Target, a rhodanese-related sulfurtransferase from Bacteroidota (possibly one domain of a longer protein): MKKIITIFLLSFSAGTALHAQQMYVQTHSDKIAVTPAIEKKLLNDIAQGKAYLVDVRTPEEYNLKHLKYAANINIKSADFADQVKKLDKNKQVYLYCHSGNRSGRAADSLQTLGYHLSYNIGALDSLTKAGFPVQ
Starting binder, a minibinder of 93 residues: QPPPPRPYSEDEVFDDLYDEMIENIPPEELKKVLEFGSEFDKELKKRYKYERKKLGIPASPDPNDPEANKKGYEKLYKLLRKLFPETLEKMAQ

A model of the two together, with the target as the first chain:
């Protein structure tokens, strides 16, 4: 048993074992609805530095196109938790990615790290079409 | 407050596989994907759903059959990797 557990832990990256289990059961936050009224408040708060806008995609994706004011914190980077710990826990954190999947997982991870005001706002293209400025 | 656990939907399975693929494509192809925006994602997903049905692979995982889910996931990823360059070439015309 301990020999099998050691091999299991050594042969698993943290993502591989959890990924296979996630196909059976959803393990990330669903997207919250960004209505026009909520959007206006979000954009104002983000522009004023009262809330964070975080792009959890790869740097390559971010550098090609991202929302204005977004900081890039790649959910799959080895130092993701260290980067998140620099954020003020008392501010809201709005997370987006390409499709909303990575940002849902990021919202769950932030909640585990004590960031209880973290929210998945979904997909870059949907937010752009809703009026979020792009760079 | 994380939501209660539930099986992935077909769209969530596709998005998960797509995210994994994006990490493994060349930068020049990634640039094209982002330039096309959601229209590329929509076309690729349409082709994926059509071919998945032809192959008889379930749309969503069965929580009672983890071995079938693993094999299905691997088949769907291979399908997506095949469809990606074909879709990119079609949309670049």
């Amino acid at each position: 048993m301990k020999k099998i557990i050691t091999i299991f832990l050594l042969s698993f990256s943290a993502g591989t074992a959890l990924h296979a289990q996630q196909m059976y059961v959803q393990t990330h936050s669903d997207k919250i609805a960004v209505t026009p009224a909520i959007e206006k408040k979000l954009l104002n708060d983000i522009a004023q530095g009262k809330a964070y806008l975080v792009d959890v995609r790869t740097p390559e994706e971010y550098n090609l196109k991202h929302l204005k004011y977004a900081a890039n914190i790649n959910i799959k980077s080895a130092d993701f938790a260290d980067q998140v710990k620099k954020l003020d826990k008392n501010k809201q954190v709005y997370l987006y990615c390409h499709s909303g999947n990575r940002s849902g997982r990021a919202a769950d991870s932030l909640q585990t790290l004590g960031y209880h005001l973290s929210y998945n706002i979904g997909a870059l293209d949907s937010l752009t079409k809703a009026g979020f400025p792009v760079q | 407050q994380p939501p209660p656990p539930r099986p992935y939907s077909e769209d969530e399975v596709f998005d998960d596989l797509y995210d994994e693929m994006i990490e493994n494509i060349p930068p020049e192809e990634l640039k094209k994907v982002l330039e096309f925006g959601s229209e590329f994602d929509k076309e690729l997903k349409k082709r994926y759903k059509y071919e998945r049905k032809k192959l008889g692979i379930p749309a969503s995982p069965d929580p009672n059959d983890p071995e079938a889910n693993k094999k299905g996931y691997e088949k769907l990823y291979k399908l997506l990797r095949k469809l990606f360059p074909e879709t990119l070439e079609k949309m670049a015309q």

The target surface in play had two faces. One was a greasy, partly aromatic stretch around target Met23, Tyr24 and Val25. The other was a polar, largely basic region that included target Lys76, His98, Asn101, Arg102 and Arg105, with target Leu64 and Asp125 further out. Rhodanese domains typically carry a catalytic cysteine in a loop, here probably Cys97, right beside His98.

The starting binder met this surface with four helices and the loops between them. Its N-terminal loop, including Arg6 and Tyr8, ran along target residues 22 to 30. Helix 1 pointed acids at the basic region: Asp16 to Arg105, Asp19 to Arg102 and Glu23 to Lys76. Helix 2 set Leu30 and Leu34 against target Leu64. Helix 3 placed Ser38 near Asp125 and Asp41 near His98, and helix 4 leaned Tyr73 on His19 and Met23.

All structures here were computed, and the effect of every change was inferred by comparing how a structure prediction model scored the interfaces; nothing was measured.

### Trial 1: Ser38→Asn + Glu39→Asp + Tyr73→Pro

Ser38, in helix 3, hydrogen-bonded to target Asp125 and Lys129. Its neighbor Glu39 had no steady contact. Tyr73, in helix 4, hydrogen-bonded to target His19 and packed against His19 and Met23.

Against the target, the triple variant was predicted to perform on par with the running best, which stayed as it was. Asn38 kept the bond to Asp125 but lost Lys129, while Pro73 rested on target Ala20 and Tyr24. Losses and gains may simply have offset each other.

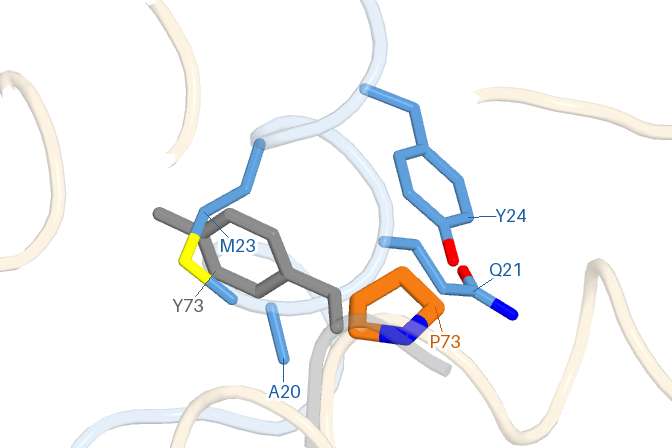
Tyr73→Pro, with the old side chain in gray, the new one in orange and target residues Ala20, Gln21, Met23 and Tyr24 in blue; the old binder is laid onto the new pose. Only one of the repeated predictions is pictured each time, with dashes for its possible hydrogen bonds; some don't hold up in repeat predictions, and the text doesn't count them.

### Trial 2: Asp19→Gln

Asp19 sat in helix 1, packed against target Arg102 and joined to it by a salt bridge. Glutamine is longer and polar but carries no charge.

When Asp19→Gln was modeled, the complex with the target was predicted to be strongly destabilized, and the change was dropped. The model no longer placed the binder with confidence, so no new contacts can be read. The likely reason is the loss of the negative charge facing Arg102.

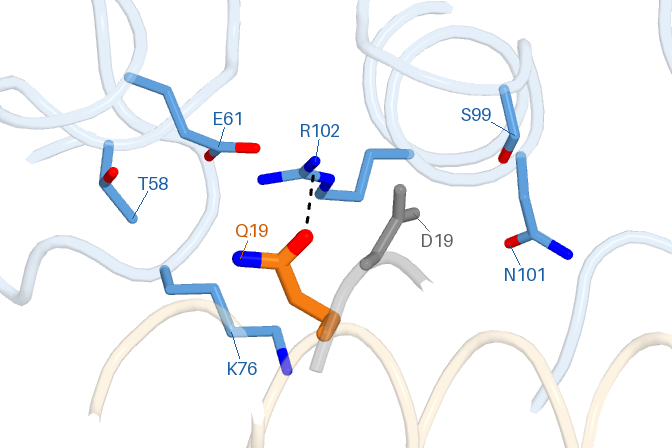
Asp19→Gln, with target residues Thr58, Glu61, Lys76, Ser99, Asn101 and Arg102.

### Trial 3: Arg6→Leu + Asp19→Gln

Arg6, in the N-terminal loop, formed a salt bridge with target Asp30, and its backbone bonded to the backbone of target Gln26. Asp19 held Arg102 as before.

Swapping in the pair was predicted to leave a far weaker binder of the target, and the running best was kept. Once more there was no trustworthy pose to inspect. Asp19→Gln alone had already been predicted to do heavy damage, so the share due to Arg6→Leu cannot be told.

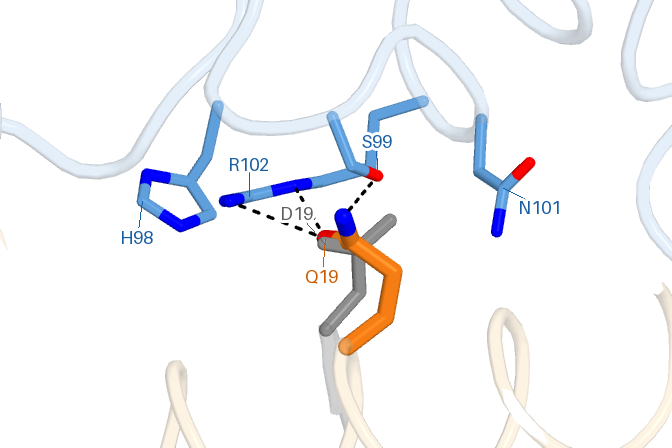
Asp19→Gln in the paired variant, with target residues His98, Ser99, Asn101 and Arg102.

### Trial 4: Ser9→Thr + Lys42→Asp + Tyr50→Glu

None of the three residues held a steady target contact. Ser9 lay in the loop before helix 1; Lys42 and Tyr50 were in helix 3.

The binder with all three changes was predicted to outbind the running best by a plain margin, and it became the new running best. The new side chains did not touch the target either, and Asp16 even lost its hydrogen bond to target His19. The contacts therefore do not explain the gain, and the three changes cannot be separated.

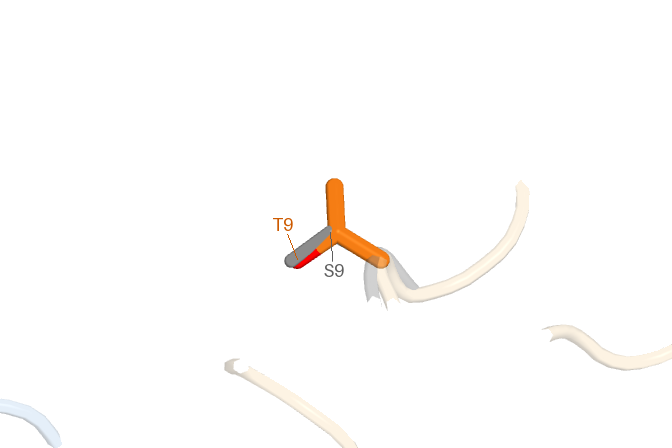
Ser9→Thr, with the old binder laid onto the new pose; no target residue is close enough to be drawn.

### Trial 5: Asp19→Leu

In the new running best, Asp19 hydrogen-bonded to target Asn101 as well as pairing with Arg102. Leucine is of similar size but greasy.

Binding to the target under Asp19→Leu was predicted to be severely impaired, and the change was not kept. The model gave no dependable placement. An uncharged, nonpolar side chain can neither pair with Arg102 nor hydrogen-bond to Asn101, which probably accounts for the drop.

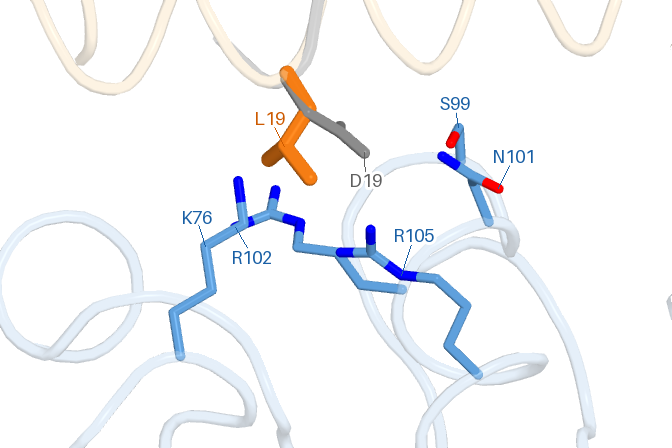
Asp19→Leu, with target residues Lys76, Ser99, Asn101, Arg102 and Arg105; the variant is laid onto the earlier design's pose.

### Trial 6: Glu74→Gln

Glu74, in helix 4, had no steady contact with the target. The change removed its charge and kept its size.

Predicted, with a large effect: Glu74→Gln in the binder weakened binding to the target. The running best stood. Confidence in the pose was lost, and since Glu74 had no steady target contact to lose, the contacts offer no explanation.

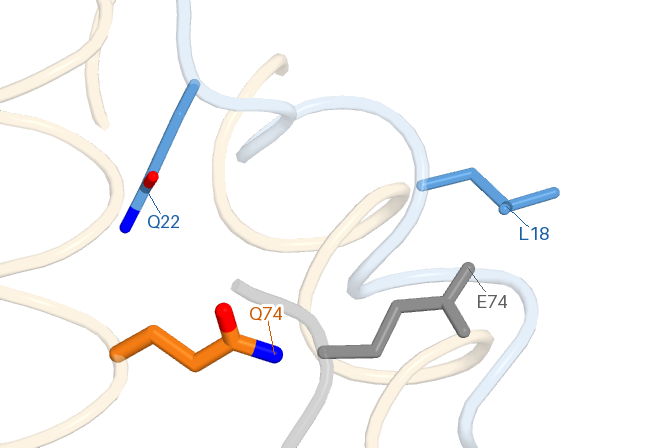
Glu74→Gln, with target residues Leu18 and Gln22; the variant is laid onto the earlier design's pose.

### Trial 7: Asp19→Asn

Asparagine nearly matches aspartate in size and stays polar, so this change mainly tested the charge that faced target Arg102. The old residue also bonded to Asn101.

Against the target, the Asp19→Asn variant was predicted to perform far worse than the running best, which was retained. No reliable pose came back. With size and polarity nearly preserved, the missing negative charge is the most likely cause.

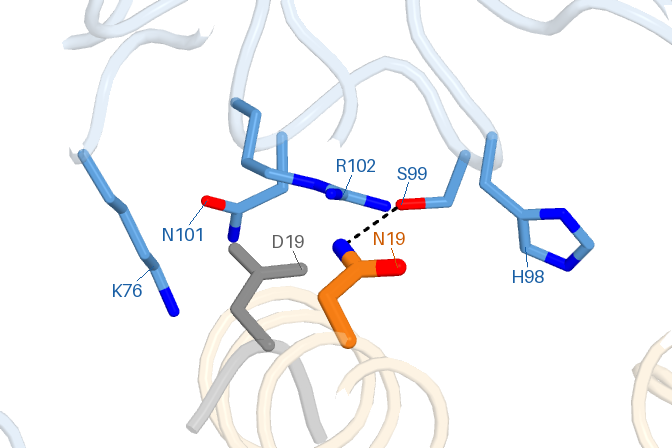
Asp19→Asn, with target residues Lys76, His98, Ser99, Asn101 and Arg102.

### Trial 8: Asp41→Gly + Tyr77→Phe

Asp41, in helix 3, hydrogen-bonded to target His98 and packed against it. Tyr77, in helix 4, had no steady target contact.

When the pair was modeled, the complex with the target was predicted to be destabilized, though not drastically, and neither change was carried forward. Gly41 lost His98 altogether, while Phe77 gained packing on target Phe12 and Thr16. Losing the His98 contact may have outweighed that gain, but the pair was not split.

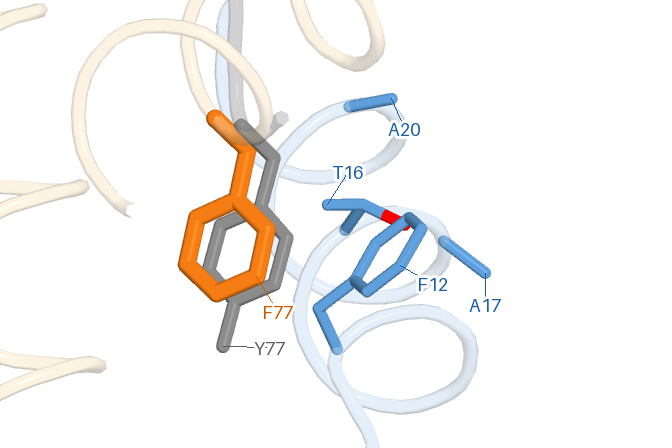
Tyr77→Phe, with target residues Phe12, Thr16, Ala17 and Ala20.

### Trial 9: Leu34→Phe + Asn69→Asp + Glu89→Arg

Leu34, in helix 2, packed on target Leu64. In helix 4, Asn69 only grazed target Tyr24, and Glu89 had no steady contact.

Swapping in all three was predicted to leave the binder a much weaker binder of the target, so the running best was unchanged. The binder shifted, Phe34 moved onto target Lys65, and Ser38 lost its contacts with Asp125. The bulkier aromatic ring may have fitted poorly beside Leu64, but the other two changes could have contributed.

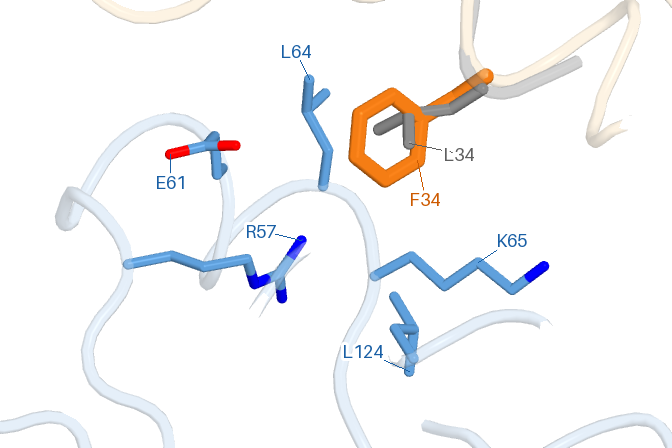
Leu34→Phe, with target residues Arg57, Glu61, Leu64, Lys65 and Leu124; the old binder is laid onto the new pose.

### Trial 10: Glu39→Thr

Glu39, in helix 3, made only slight contact with target Lys129.

The binder with Glu39→Thr was predicted to match the running best, and the change was not adopted. Thr39 had no steady contact, while Tyr8 picked up packing on target Tyr24. So little contact was given up that a small effect is unsurprising.

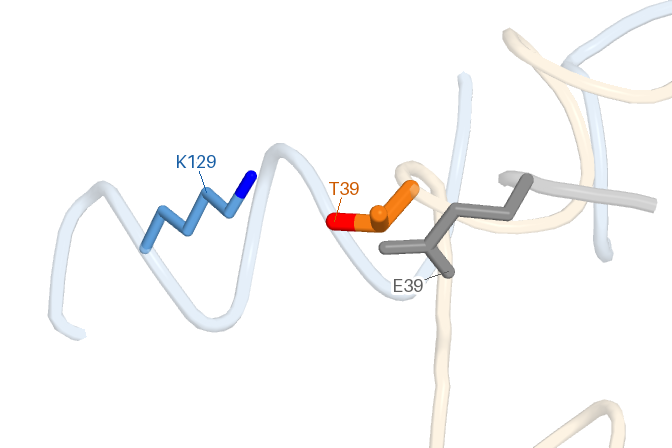
Glu39→Thr, with target residue Lys129.

### Trial 11: Tyr8→Gln

Tyr8, in the N-terminal loop, packed its aromatic ring on target Val25. Glutamine is smaller, flexible and polar.

Binding to the target under Tyr8→Gln was predicted to be greatly improved, and the change was carried forward. The binder shifted. Gln8 itself only brushed target Tyr24, Val25 and Arg105, while Arg6 now packed on Val25. Direct contacts at position 8 do not account for so large a gain; the resettled loop may be part of it.

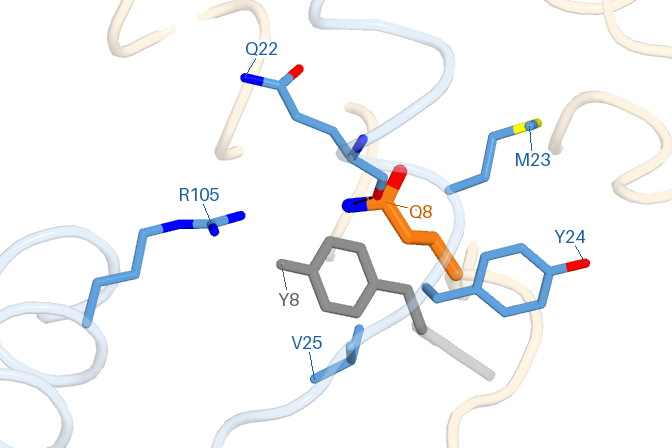
Tyr8→Gln, with target residues Gln22, Met23, Tyr24, Val25 and Arg105.

### Trial 12: Gln8→Tyr + Ser60→Val + Gly72→Leu

This set put tyrosine back at position 8, where Gln8 made only light contacts. Ser60, in a loop, and Gly72, in helix 4, had no steady target contact.

Predicted, with a plain effect: the three changes together in the binder weakened binding to the target. None was kept. Tyr8 packed on target Tyr24 and hydrogen-bonded to Arg105, so the drop came despite firmer contacts at that position. The contacts do not explain it.

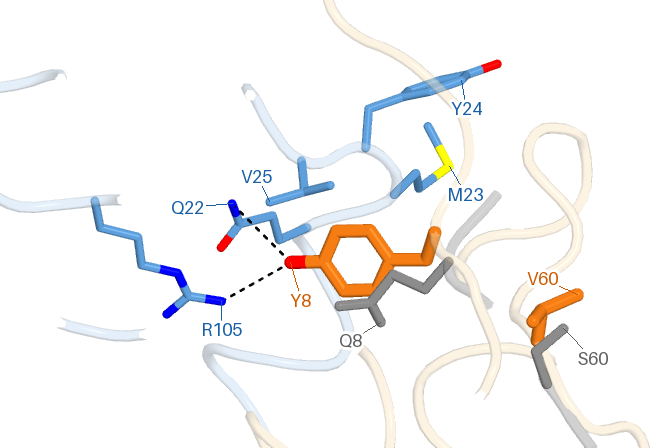
Gln8→Tyr + Ser60→Val, with target residues Gln22, Met23, Tyr24, Val25 and Arg105.

### Trial 13: Gln8→Tyr + Ser60→Val

These were two of the previous three changes, with Gly72 left in place. Gln8 still touched the target lightly, and Ser60 not steadily at all.

Against the target, the double variant was predicted to perform far worse than the running best, which remained. Tyr8 packed on target Met23, Tyr24, Val25 and Gln26 and bonded to Arg105, yet more contact did not mean a better prediction. The loss was larger than with Gly72→Leu present, which hints that leucine at 72 helps.

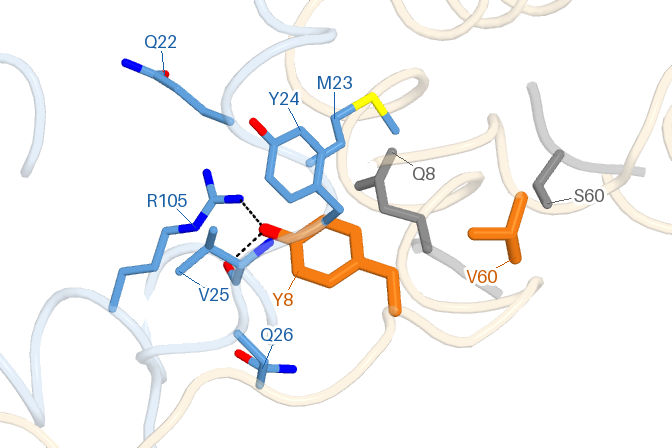
Gln8→Tyr + Ser60→Val, with target residues Gln22, Met23, Tyr24, Val25, Gln26 and Arg105.

### Trial 14: Pro5→Glu

Pro5, in the N-terminal loop, lightly touched target Tyr24 and Val25.

When Pro5→Glu was modeled, the complex with the target was predicted to be essentially unaffected, and proline was kept. The pose shifted, and Glu5 grazed only Val25. A side chain with so slight a role probably had little to lose.

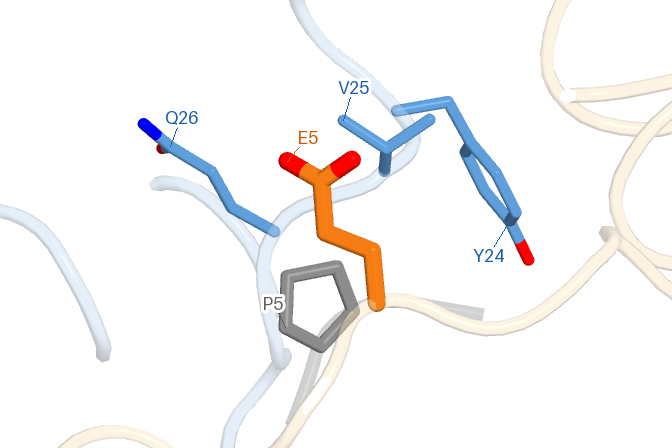
Pro5→Glu, with target residues Tyr24, Val25 and Gln26.

### Trial 15: Asp19→Gly

Asp19 still bonded to target Asn101 and paired with Arg102. Glycine removes the side chain entirely.

Swapping in Asp19→Gly was predicted to leave the binder a far weaker binder of the target, and the change was discarded. The model could not settle on a pose. Losing the charge opposite Arg102 again fits, although glycine can also loosen a helix.

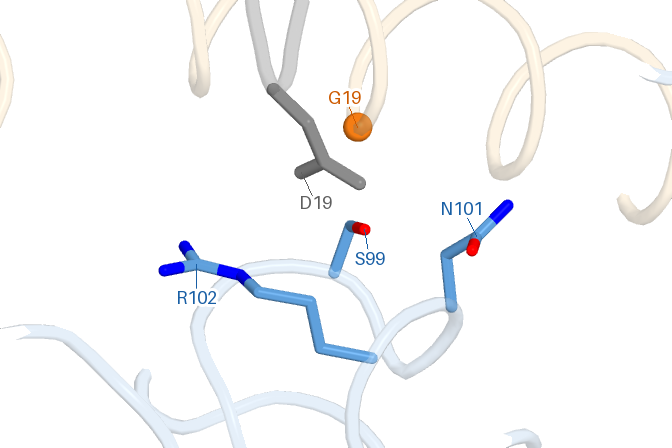
Asp19→Gly, with target residues Ser99, Asn101 and Arg102.

### Trial 16: Asp41→Leu

Asp41 hydrogen-bonded to target His98 and packed against it. Leucine offers bulk without polarity.

The binder with Asp41→Leu was predicted to underperform the running best by a wide margin, and aspartate stayed. The pose shifted and Leu41 just grazed target Ser99. A greasy side chain cannot replace the hydrogen bond to His98, which is the probable reason.

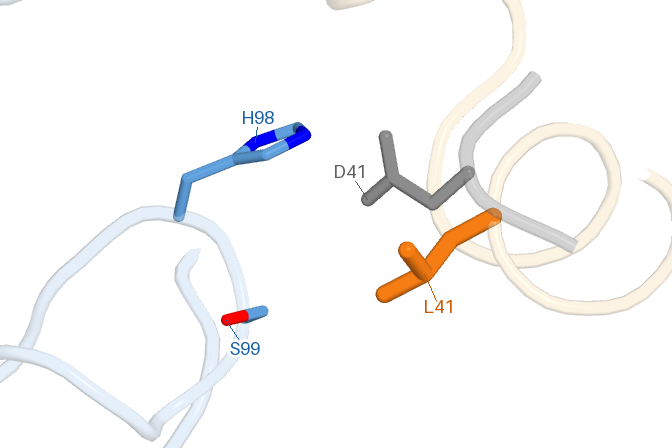
Asp41→Leu, with target residues His98 and Ser99.

### Trial 17: Glu35→Asp + Gly72→Leu

Glu35, in helix 2, and Gly72, in helix 4, both lacked steady target contacts. The first change shortened an acid; the second replaced a flexible residue with one that favors helices.

Binding to the target under the pair was predicted to be plainly improved, and both changes were carried forward. Neither new residue touched the target, but the pose shifted and Glu23 gained a salt bridge with target Arg102. A firmer helix 4 may have helped, though the share of Glu35→Asp is unknown.

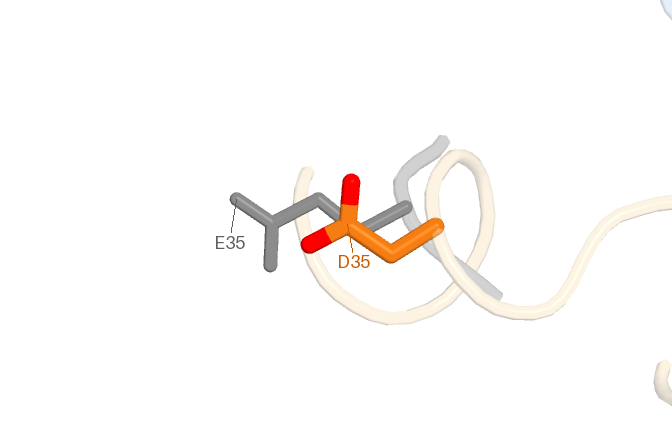
Glu35→Asp; no target residue is close enough to be drawn.

### The final design

The last running best was the best overall, predicted to bind far better than the start. It carried Tyr8→Gln, Ser9→Thr, Glu35→Asp, Lys42→Asp, Tyr50→Glu and Gly72→Leu: QPPPPRPQTEDEVFDDLYDEMIENIPPEELKKVLDFGSEFDDELKKRYKEERKKLGIPASPDPNDPEANKKLYEKLYKLLRKLFPETLEKMAQ

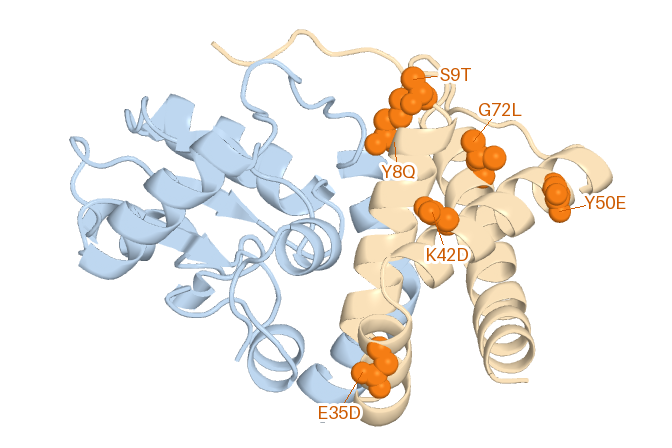
The whole final complex, with the target in pale blue, the binder in pale orange and the side chains that differ from the start as orange spheres.

### What this target wants from a binder

The predictions favor an acidic helix 1 against the target's basic region. Asp19 is the clearest case: Gln, Leu, Asn and Gly were each predicted to be far worse there, so a negative charge facing Arg102 looks essential. Asp16 and Glu23 make similar pairings with Arg105, Lys76 and Arg102, but were never varied.

Position 41 favors a small acid that can hydrogen-bond to His98. Leucine alone fared far worse, and glycine did worse in a pair. Leu30 and Leu34 supply the greasy contact with Leu64; phenylalanine at 34 is a doubtful choice, tested only alongside other changes.

At position 8 the predictions favor glutamine over tyrosine, even though tyrosine made more contacts, so added contact there is a poor guide. Positions 5 and 39 looked tolerant. Away from the interface, Glu74 is best left alone for reasons the contacts do not show, and leucine at 72 looks favorable, though it was never tested by itself. Above all, avoid neutralizing the acids that face Arg102 and His98.